Designing a minibinder against an alpha-L-rhamnosidase C-terminal domain

The target was an alpha-L-rhamnosidase C-terminal domain-containing protein from Streptomyces, possibly a single domain of it. The site of interest was a surface of beta strands and adjoining loops. Every structure and binding effect described here was predicted by computation, not measured.

Target sequence: MNQTAESVGYRQLEIAPAVVGDLSHASGSYRTPQGVVSSAWNKDDRGRLTLKVGVPVGSTALVRVPADPQDHVTAHGSSRPTSEGRTADTANYRVGAGRYTFTVG

Starting binder, 86 residues: MNSATREVEIDGSLKPVTATRKREGDEVYYEAEFIDNKGKLIRFKFYYDPKNDAALIESEDEEEFADDLEDNIDDLVFFFIKQLSQ

Predicted complex (target, then binder):
């Protein structure tokens, strides 16, 4: 008897922080069976957005980075993120386990 | 050659960072390196994603860039991508 998703439905995660209002930073975390998933963002004095995410071993995450169409995105992490394209207000990346920093300029 | 060097402030001093454009199969990527204040060779790879106009930087596990480098790394990698993609 084969079961392809028996252990958990949480191996593929979504991280989509909302950068709203006058906030200059925010963070959050949540537990999954694979460990803690985290995200934190801040804006510097020039308005440049930095988003840091942590993905536990055993998971992948789709990260929706807030970005306008003309923004450059730089992604730095434990492994190469896979681009999943853009929407009008996000740039999307799939990442494996590790820690990642996204910078929007 | 497919290399370029740019001086970049890292840990409070200007250091030459050299990037080389490379190819593995059909994929083009870049390797950059510099010597930190302690004499350690720091090396990282980066890729250009034209679909998103984005740079994807891959370094060894938990390799922490100095704060001033991290603040400016997008300008640096896009400089190399532009310089070396002619």
């Amino acid at each position: 008897m084969n079961q392809t998703a028996e252990s958990v439905g949480y191996r593929q995660l979504e991280i989509a922080p909302a950068v709203v209002g006058d906030l200059s930073h925010a963070s959050g975390s949540y537990r999954t069976p694979q460990g803690v998933v985290s995200s934190a963002w801040n804006k510097d004095d020039r308005g440049r957005l930095t988003l840091k995410v942590g993905v536990p071993v055993g998971s992948t995450a789709l990260v929706r980075v807030p970005a306008d169409p003309q923004d450059h995105v730089t992604a730095h992490g434990s492994s190469r993120p896979t681009s999943e394209g853009r929407t009008a207000d996000t740039a999307n990346y799939r990442v494996g386990a590790g820690r990642y920093t996204f910078t929007v300029g | 050659m497919n290399s370029a060097t740019r001086e970049v402030e890292i840990d409070g001093s200007l250091k030459p960072v050299t990037a080389t454009r490379k190819r593995e199969g059909d994929e083009v990527y870049y390797e950059a390196e510099f010597i930190d204040n302690k004499g350690k060779l720091i090396r990282f790879k980066f890729y250009y994603d034209p679909k998103n106009d984005a740079a994807l930087i891959e370094s060894e596990d938990e390799e922490e860039f100095a704060d001033d480098l991290e603040d400016n790394i997008d300008d640096l990698v896009f400089f190399f991508i532009k310089q070396l993609s002619q």

Each candidate was made from, and compared with, the best design so far, called the parent. The first parent could not be placed reliably on the target, so its residues had no assignable contacts.

The first candidate changed binder glutamate 58 to serine, in the fifth strand. Predicted binding was weaker. The binder remained unplaced, leaving no contacts to explain why.

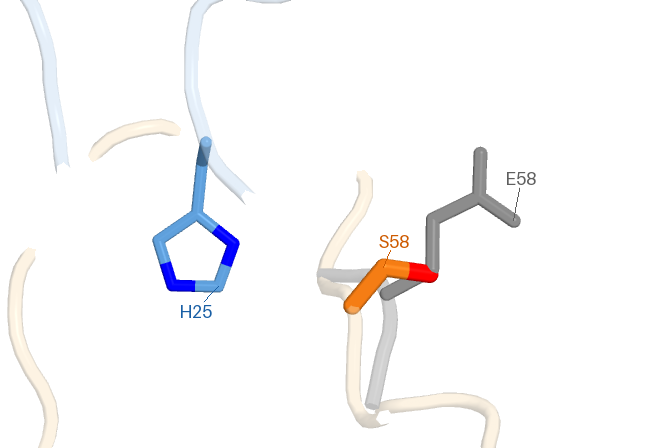
Glutamate 58 to serine near target His25, with the old binder overlaid on the new pose, the old side chain gray, the new one orange and target residues blue. Dashes in these pictures mark polar contacts in a single prediction; a bond that most other predictions lack is treated as absent in the text.

Next, glutamate 27 to aspartate, in the third strand, was paired with leucine 56 to arginine, in the fifth. The pair was predicted to be deleterious, and no dependable interface emerged.

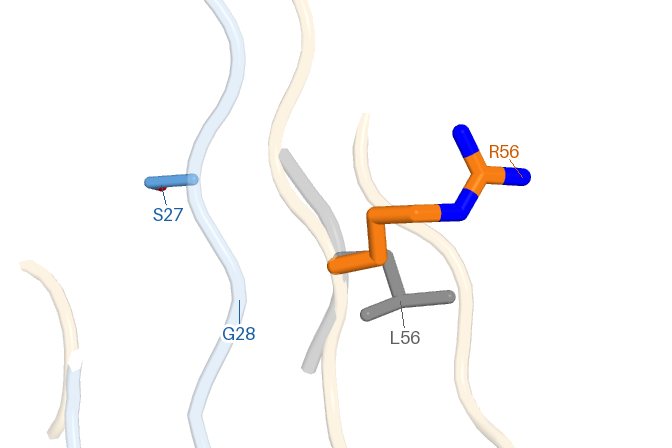
Leucine 56 to arginine near target Ser27 and Gly28, with the old binder overlaid on the new pose.

Asparagine 52 to phenylalanine, in a loop, came with glutamate 62 to aspartate, in the first helix. Predicted binding weakened, and the binder's position stayed uncertain.

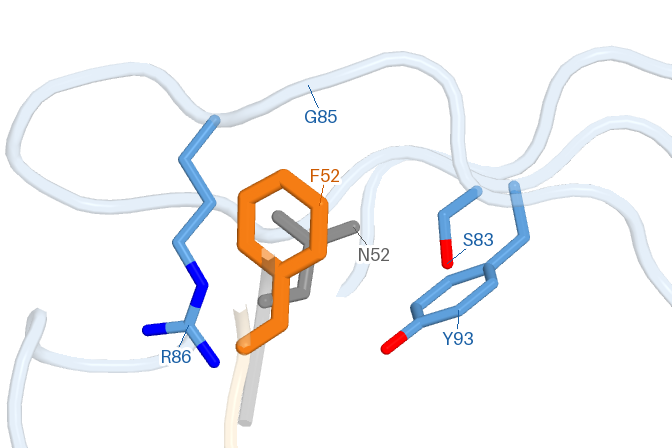
Asparagine 52 to phenylalanine, with target Ser83, Gly85, Arg86 and Tyr93.

Another candidate combined alanine 54 to valine, in the fifth strand, with phenylalanine 78 to valine, in the second helix. It was predicted to be deleterious and offered no reliable contacts to interpret.

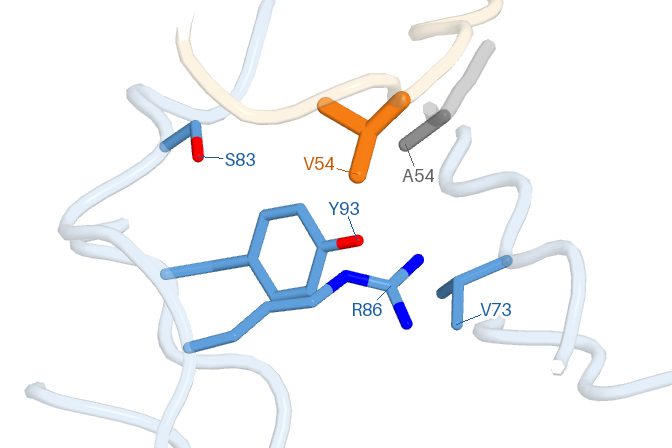
Alanine 54 to valine, with target Val73, Ser83, Arg86 and Tyr93.

Phenylalanine 65 to tryptophan and aspartate 74 to glutamate altered the first and second helices, respectively. The predicted effect was neutral, and the parent was kept. Binder Glu74 formed a salt bridge with target Arg48, while Trp65 found no lasting partner.

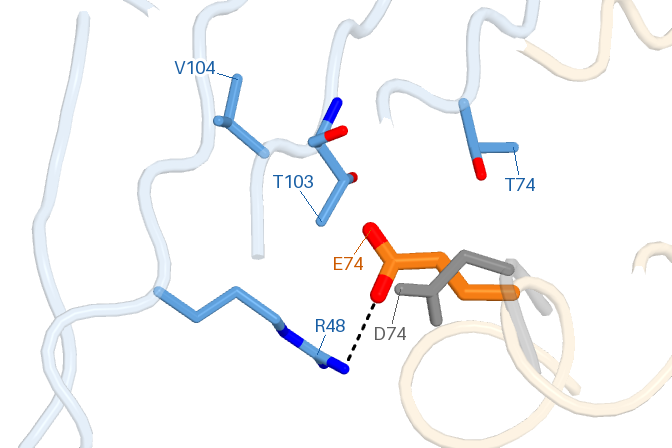
Aspartate 74 to glutamate, with target Arg48, Thr74 and Thr103.

Leucine 56 to valine was then tried with phenylalanine 78 to methionine. Predicted binding was weaker. Both positions stayed hydrophobic, and without a settled complex the cause was unclear.

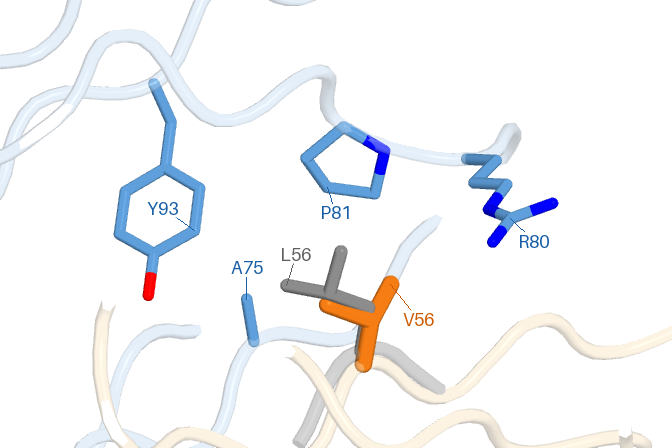
Leucine 56 to valine, with target Ala75, Arg80, Pro81 and Tyr93.

Alanine 54 to threonine and alanine 55 to valine changed neighbors in the fifth strand. Together they were predicted to be beneficial, and this candidate became the parent. The binder now had a defined position. Its Thr54 lay against target Val73 and Tyr93 and hydrogen-bonded to the latter, while its Val55 made backbone hydrogen bonds with the backbone of target Val73 and Ala75, as paired strands do. Threonine and valine branch at the beta carbon and favor extended backbones, so they may have readied the strand for pairing. Neither could be credited alone, and valine at 54 had not sufficed when accompanied by valine at 78.

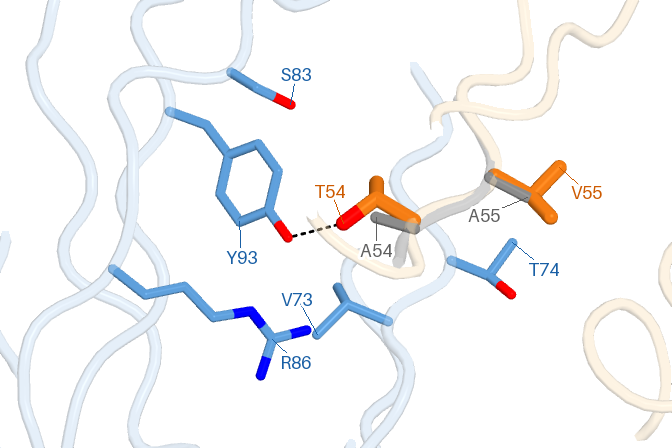
Alanine 54 to threonine and alanine 55 to valine, with target Val73, Thr74 and Tyr93.

The next mutations were phenylalanine 65 to methionine and aspartate 74 to alanine. Binder Phe65 had rested on target His76, and Asp74 had hydrogen-bonded to target His72 and Thr74 and packed against Thr74 and Thr103. The pair was predicted to be neutral and was not kept. Met65 still met His76, Ala74 only grazed the two threonines, and binder Asn52 gained a hydrogen bond to target Ser83. The aspartate's bonds thus seemed dispensable, or their loss was offset.

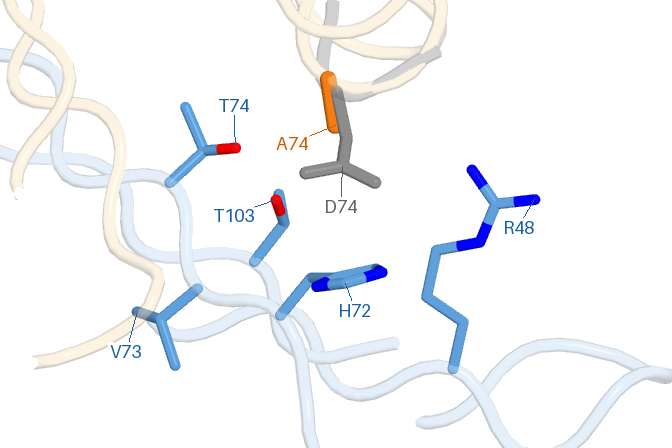
Aspartate 74 to alanine, with target His72, Thr74 and Thr103.

Glutamate 58 to leucine and glutamate 62 to leucine replaced residues lying against target Ser79 and Ser78, respectively. Predicted binding was much weaker, and the binder lost its defined position. Leucines, unable to form side-chain hydrogen bonds, may have suited this polar loop poorly.

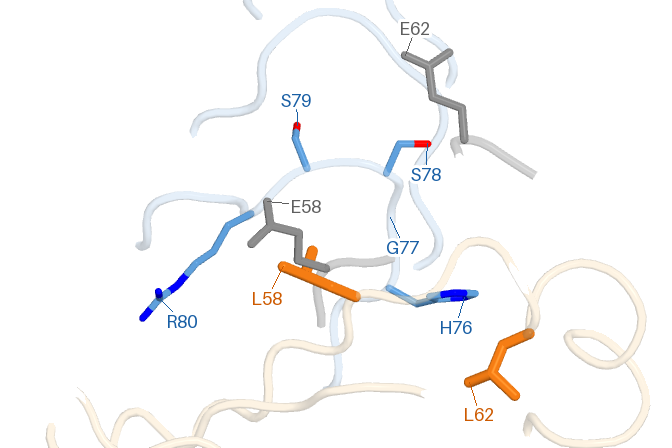
Glutamates 58 and 62 to leucine, with target His76 through Arg80.

Asparagine 52 to phenylalanine was now combined with aspartate 74 to glutamate. Binder Asn52 had made a backbone hydrogen bond to target Arg86, and Asp74 had engaged target His72, Thr74 and Thr103. The combination was predicted to be deleterious. No reliable complex remained to show which mutation was responsible.

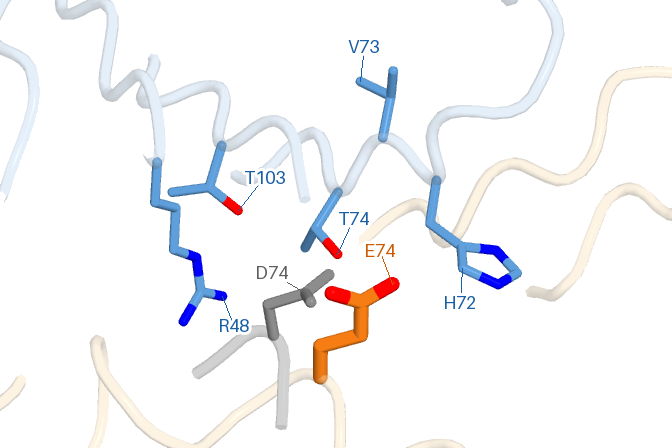
Aspartate 74 to glutamate, with target Arg48, His72, Thr74 and Thr103.

Tyrosine 47 to tryptophan, in the fourth strand, accompanied leucine 56 to asparagine. The tyrosine had leaned on target Arg80, and the leucine on target Pro81 and Tyr93. This candidate was predicted to be strongly deleterious. It could not be placed with confidence, perhaps because the larger ring fitted badly or because asparagine, a poor strand former, unsettled the pairing.

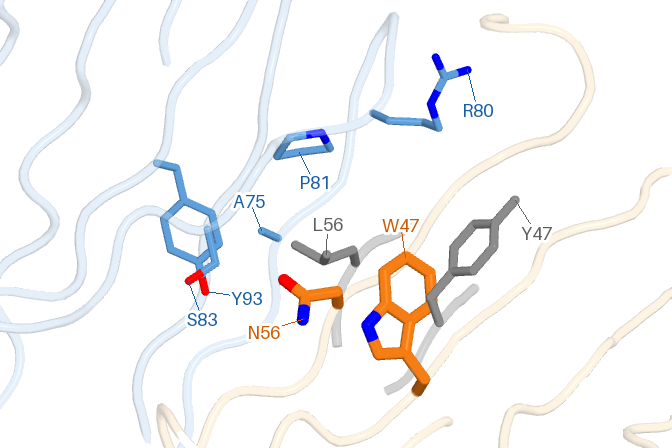
Tyrosine 47 to tryptophan and leucine 56 to asparagine, with target Arg80, Pro81 and Tyr93.

Aspartate 49 to tyrosine replaced a fourth-strand residue hydrogen-bonded to target Ser83, while leucine 56 to histidine altered the contact with target Pro81 and Tyr93. Weaker predicted binding followed. The interface again became uncertain, and the added rings may have crowded this patch.

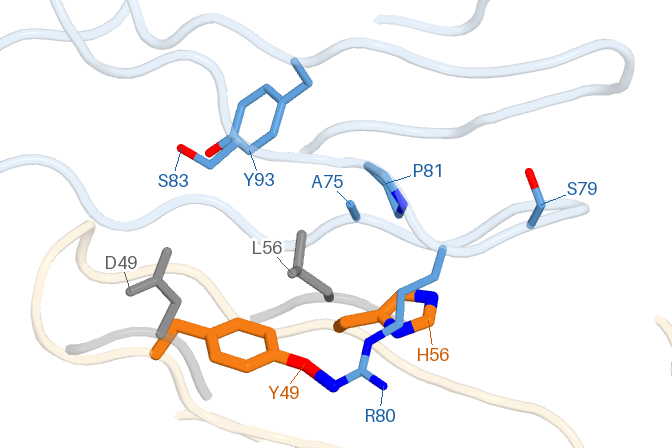
Aspartate 49 to tyrosine and leucine 56 to histidine, with target Pro81, Ser83 and Tyr93.

Phenylalanine 78 to tyrosine added a hydroxyl to a ring resting on target His72. The mutation was predicted to be beneficial and was carried forward. Tyr78 kept the same partner, but contacts shifted elsewhere. Binder Asn52 gained a hydrogen bond to target Ser83, and binder Thr54 one to the backbone of target Val73. Binder Asp53 gave up its contact with His72 and backbone pairing with Val73 for a backbone hydrogen bond to target Arg86. The hydroxyl had no evident bonding partner on the target, so the benefit may have come from a small reseating of the binder.

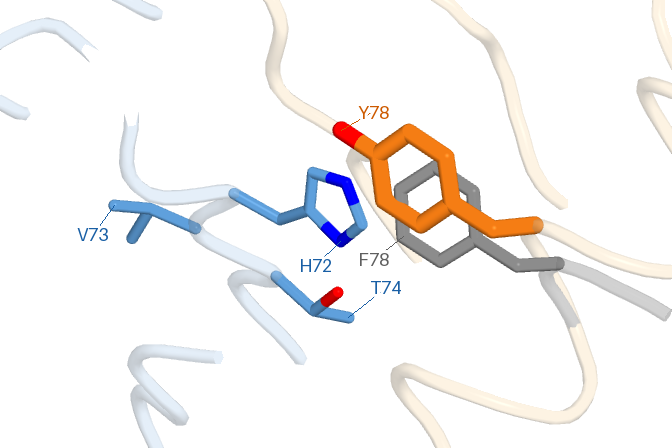
Phenylalanine 78 to tyrosine, with target His72, Val73 and Thr74.

Glutamate 58 to serine was tried on this parent, where the glutamate lay against target Ser79 and Arg80. Predicted binding was weaker. Serine touched both residues too. Elsewhere, binder Asp53 regained target His72 and binder Glu63 formed a salt bridge with target Arg99, but Thr54 lost its bond to Val73, and binder Asp75 its salt bridge with target Arg48. Removing a negative charge near Arg80 may have contributed.

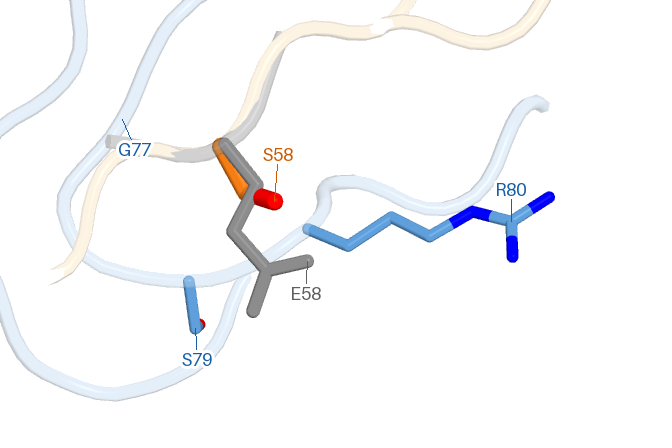
Glutamate 58 to serine, with target Gly77, Ser79 and Arg80.

Glutamate 62 to tyrosine changed a first-helix residue that had no persistent target contact in this parent. Predicted binding became much stronger, making this candidate the parent. Tyr62 nestled against target His76, Gly77, Ser78, Arg99 and Tyr100 and hydrogen-bonded to both the backbone and side chain of Thr101. Binder Ser59 gained contact with His76 and binder Glu63 a salt bridge with Arg99, although binder Glu70 left Thr101. Tyrosine probably succeeded by offering both a broad ring for packing and a hydroxyl at its tip, a combination absent from glutamate, aspartate and leucine.

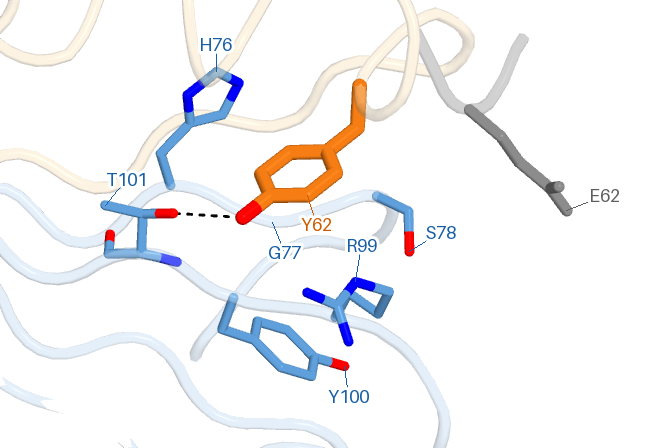
Glutamate 62 to tyrosine, with target His76 through Ser78 and Arg99 through Thr101, and the old binder overlaid on the new pose.

Glutamate 58 to arginine was paired with isoleucine 73 to serine, in the second helix. The glutamate had contacted target Ser79 and Arg80, whereas the isoleucine had only brushed target Thr103. The pair was predicted to be strongly deleterious. Arg58 retained only Ser79, and binder Ser73 had no stable contact. Binder Asp53 gained hydrogen bonds to target His72 and Val73, but Tyr62 lost its packing against target Gly77 and Ser78. Repulsion between Arg58 and Arg80 was a plausible cause, though losing the isoleucine might also have disturbed the binder's fold.

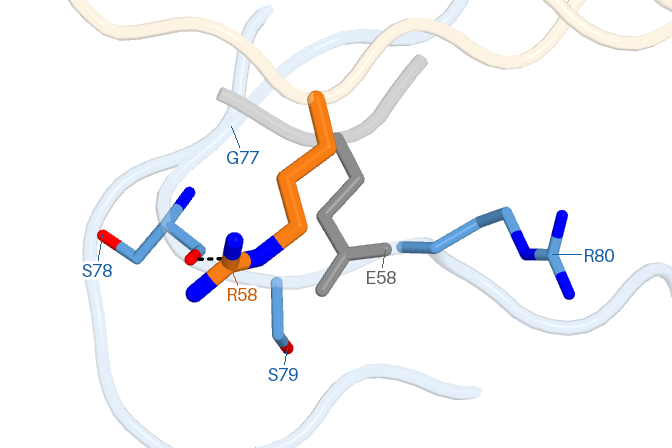
Glutamate 58 to arginine, with target Gly77 through Arg80.

Leucine 56 to serine came with glutamate 60 to proline. The leucine had packed against target Pro81 and Tyr93, while the glutamate, in a loop, had no regular partner. The pair was predicted to be beneficial and was retained. Ser56 still touched Pro81 and now hydrogen-bonded to its backbone, and Pro60 skimmed target Ser78. Binder Asp49 and Thr54 replaced Asn52 in hydrogen-bonding to target Ser83, while Thr54 lost its bond to Val73 and Asp53 its contact with His72. The small serine may have let this polar network form, and proline may have stiffened the loop, but their contributions were not separated.

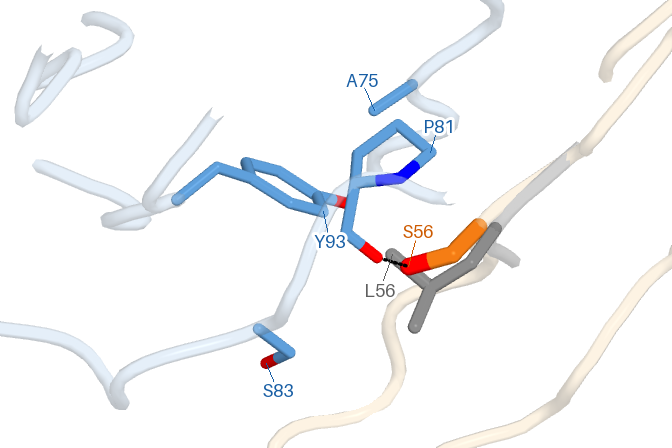
Leucine 56 to serine, with target Ala75, Pro81, Ser83 and Tyr93.

This candidate was the best overall, with a confidently modelled interface and much stronger predicted binding than the start. It carried Thr54, Val55, Ser56, Pro60, Tyr62 and Tyr78.

Final sequence: MNSATREVEIDGSLKPVTATRKREGDEVYYEAEFIDNKGKLIRFKFYYDPKNDTVSIESPDYEEFADDLEDNIDDLVYFFIKQLSQ

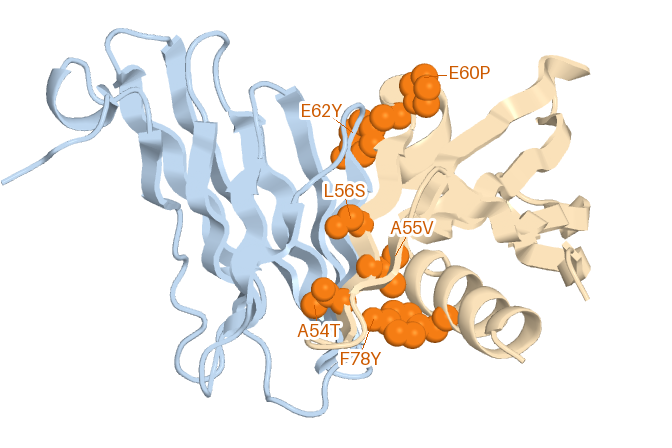
The final complex, with the target pale blue, the binder pale orange and side chains that differ from the start as orange spheres.

The predictions favored a binder whose fifth strand paired, through the backbone of Val55, Ile57 and Ser59, with target Val73, Ala75 and Gly77. Beta-branched residues at binder positions 54 and 55 were favored together, as were serine at 56 and proline at 60. The clearest single preference was tyrosine at 62, packing between target His76 and Tyr100 and bonding to Thr101. Tyrosine was also preferred at 78, against target His72. Around these contacts, binder acids met target bases in the final model: Glu27 with Arg80, Glu63 with Arg99, Asp67 and Glu70 with Lys52, and Asp75 with Arg48.

The predictions also favored keeping glutamate at binder position 58, near target Arg80, since every candidate that replaced it fared worse. They argued against larger aromatic residues at 47, 49 and 52 and against asparagine or histidine at 56, though these were seen only in paired mutations.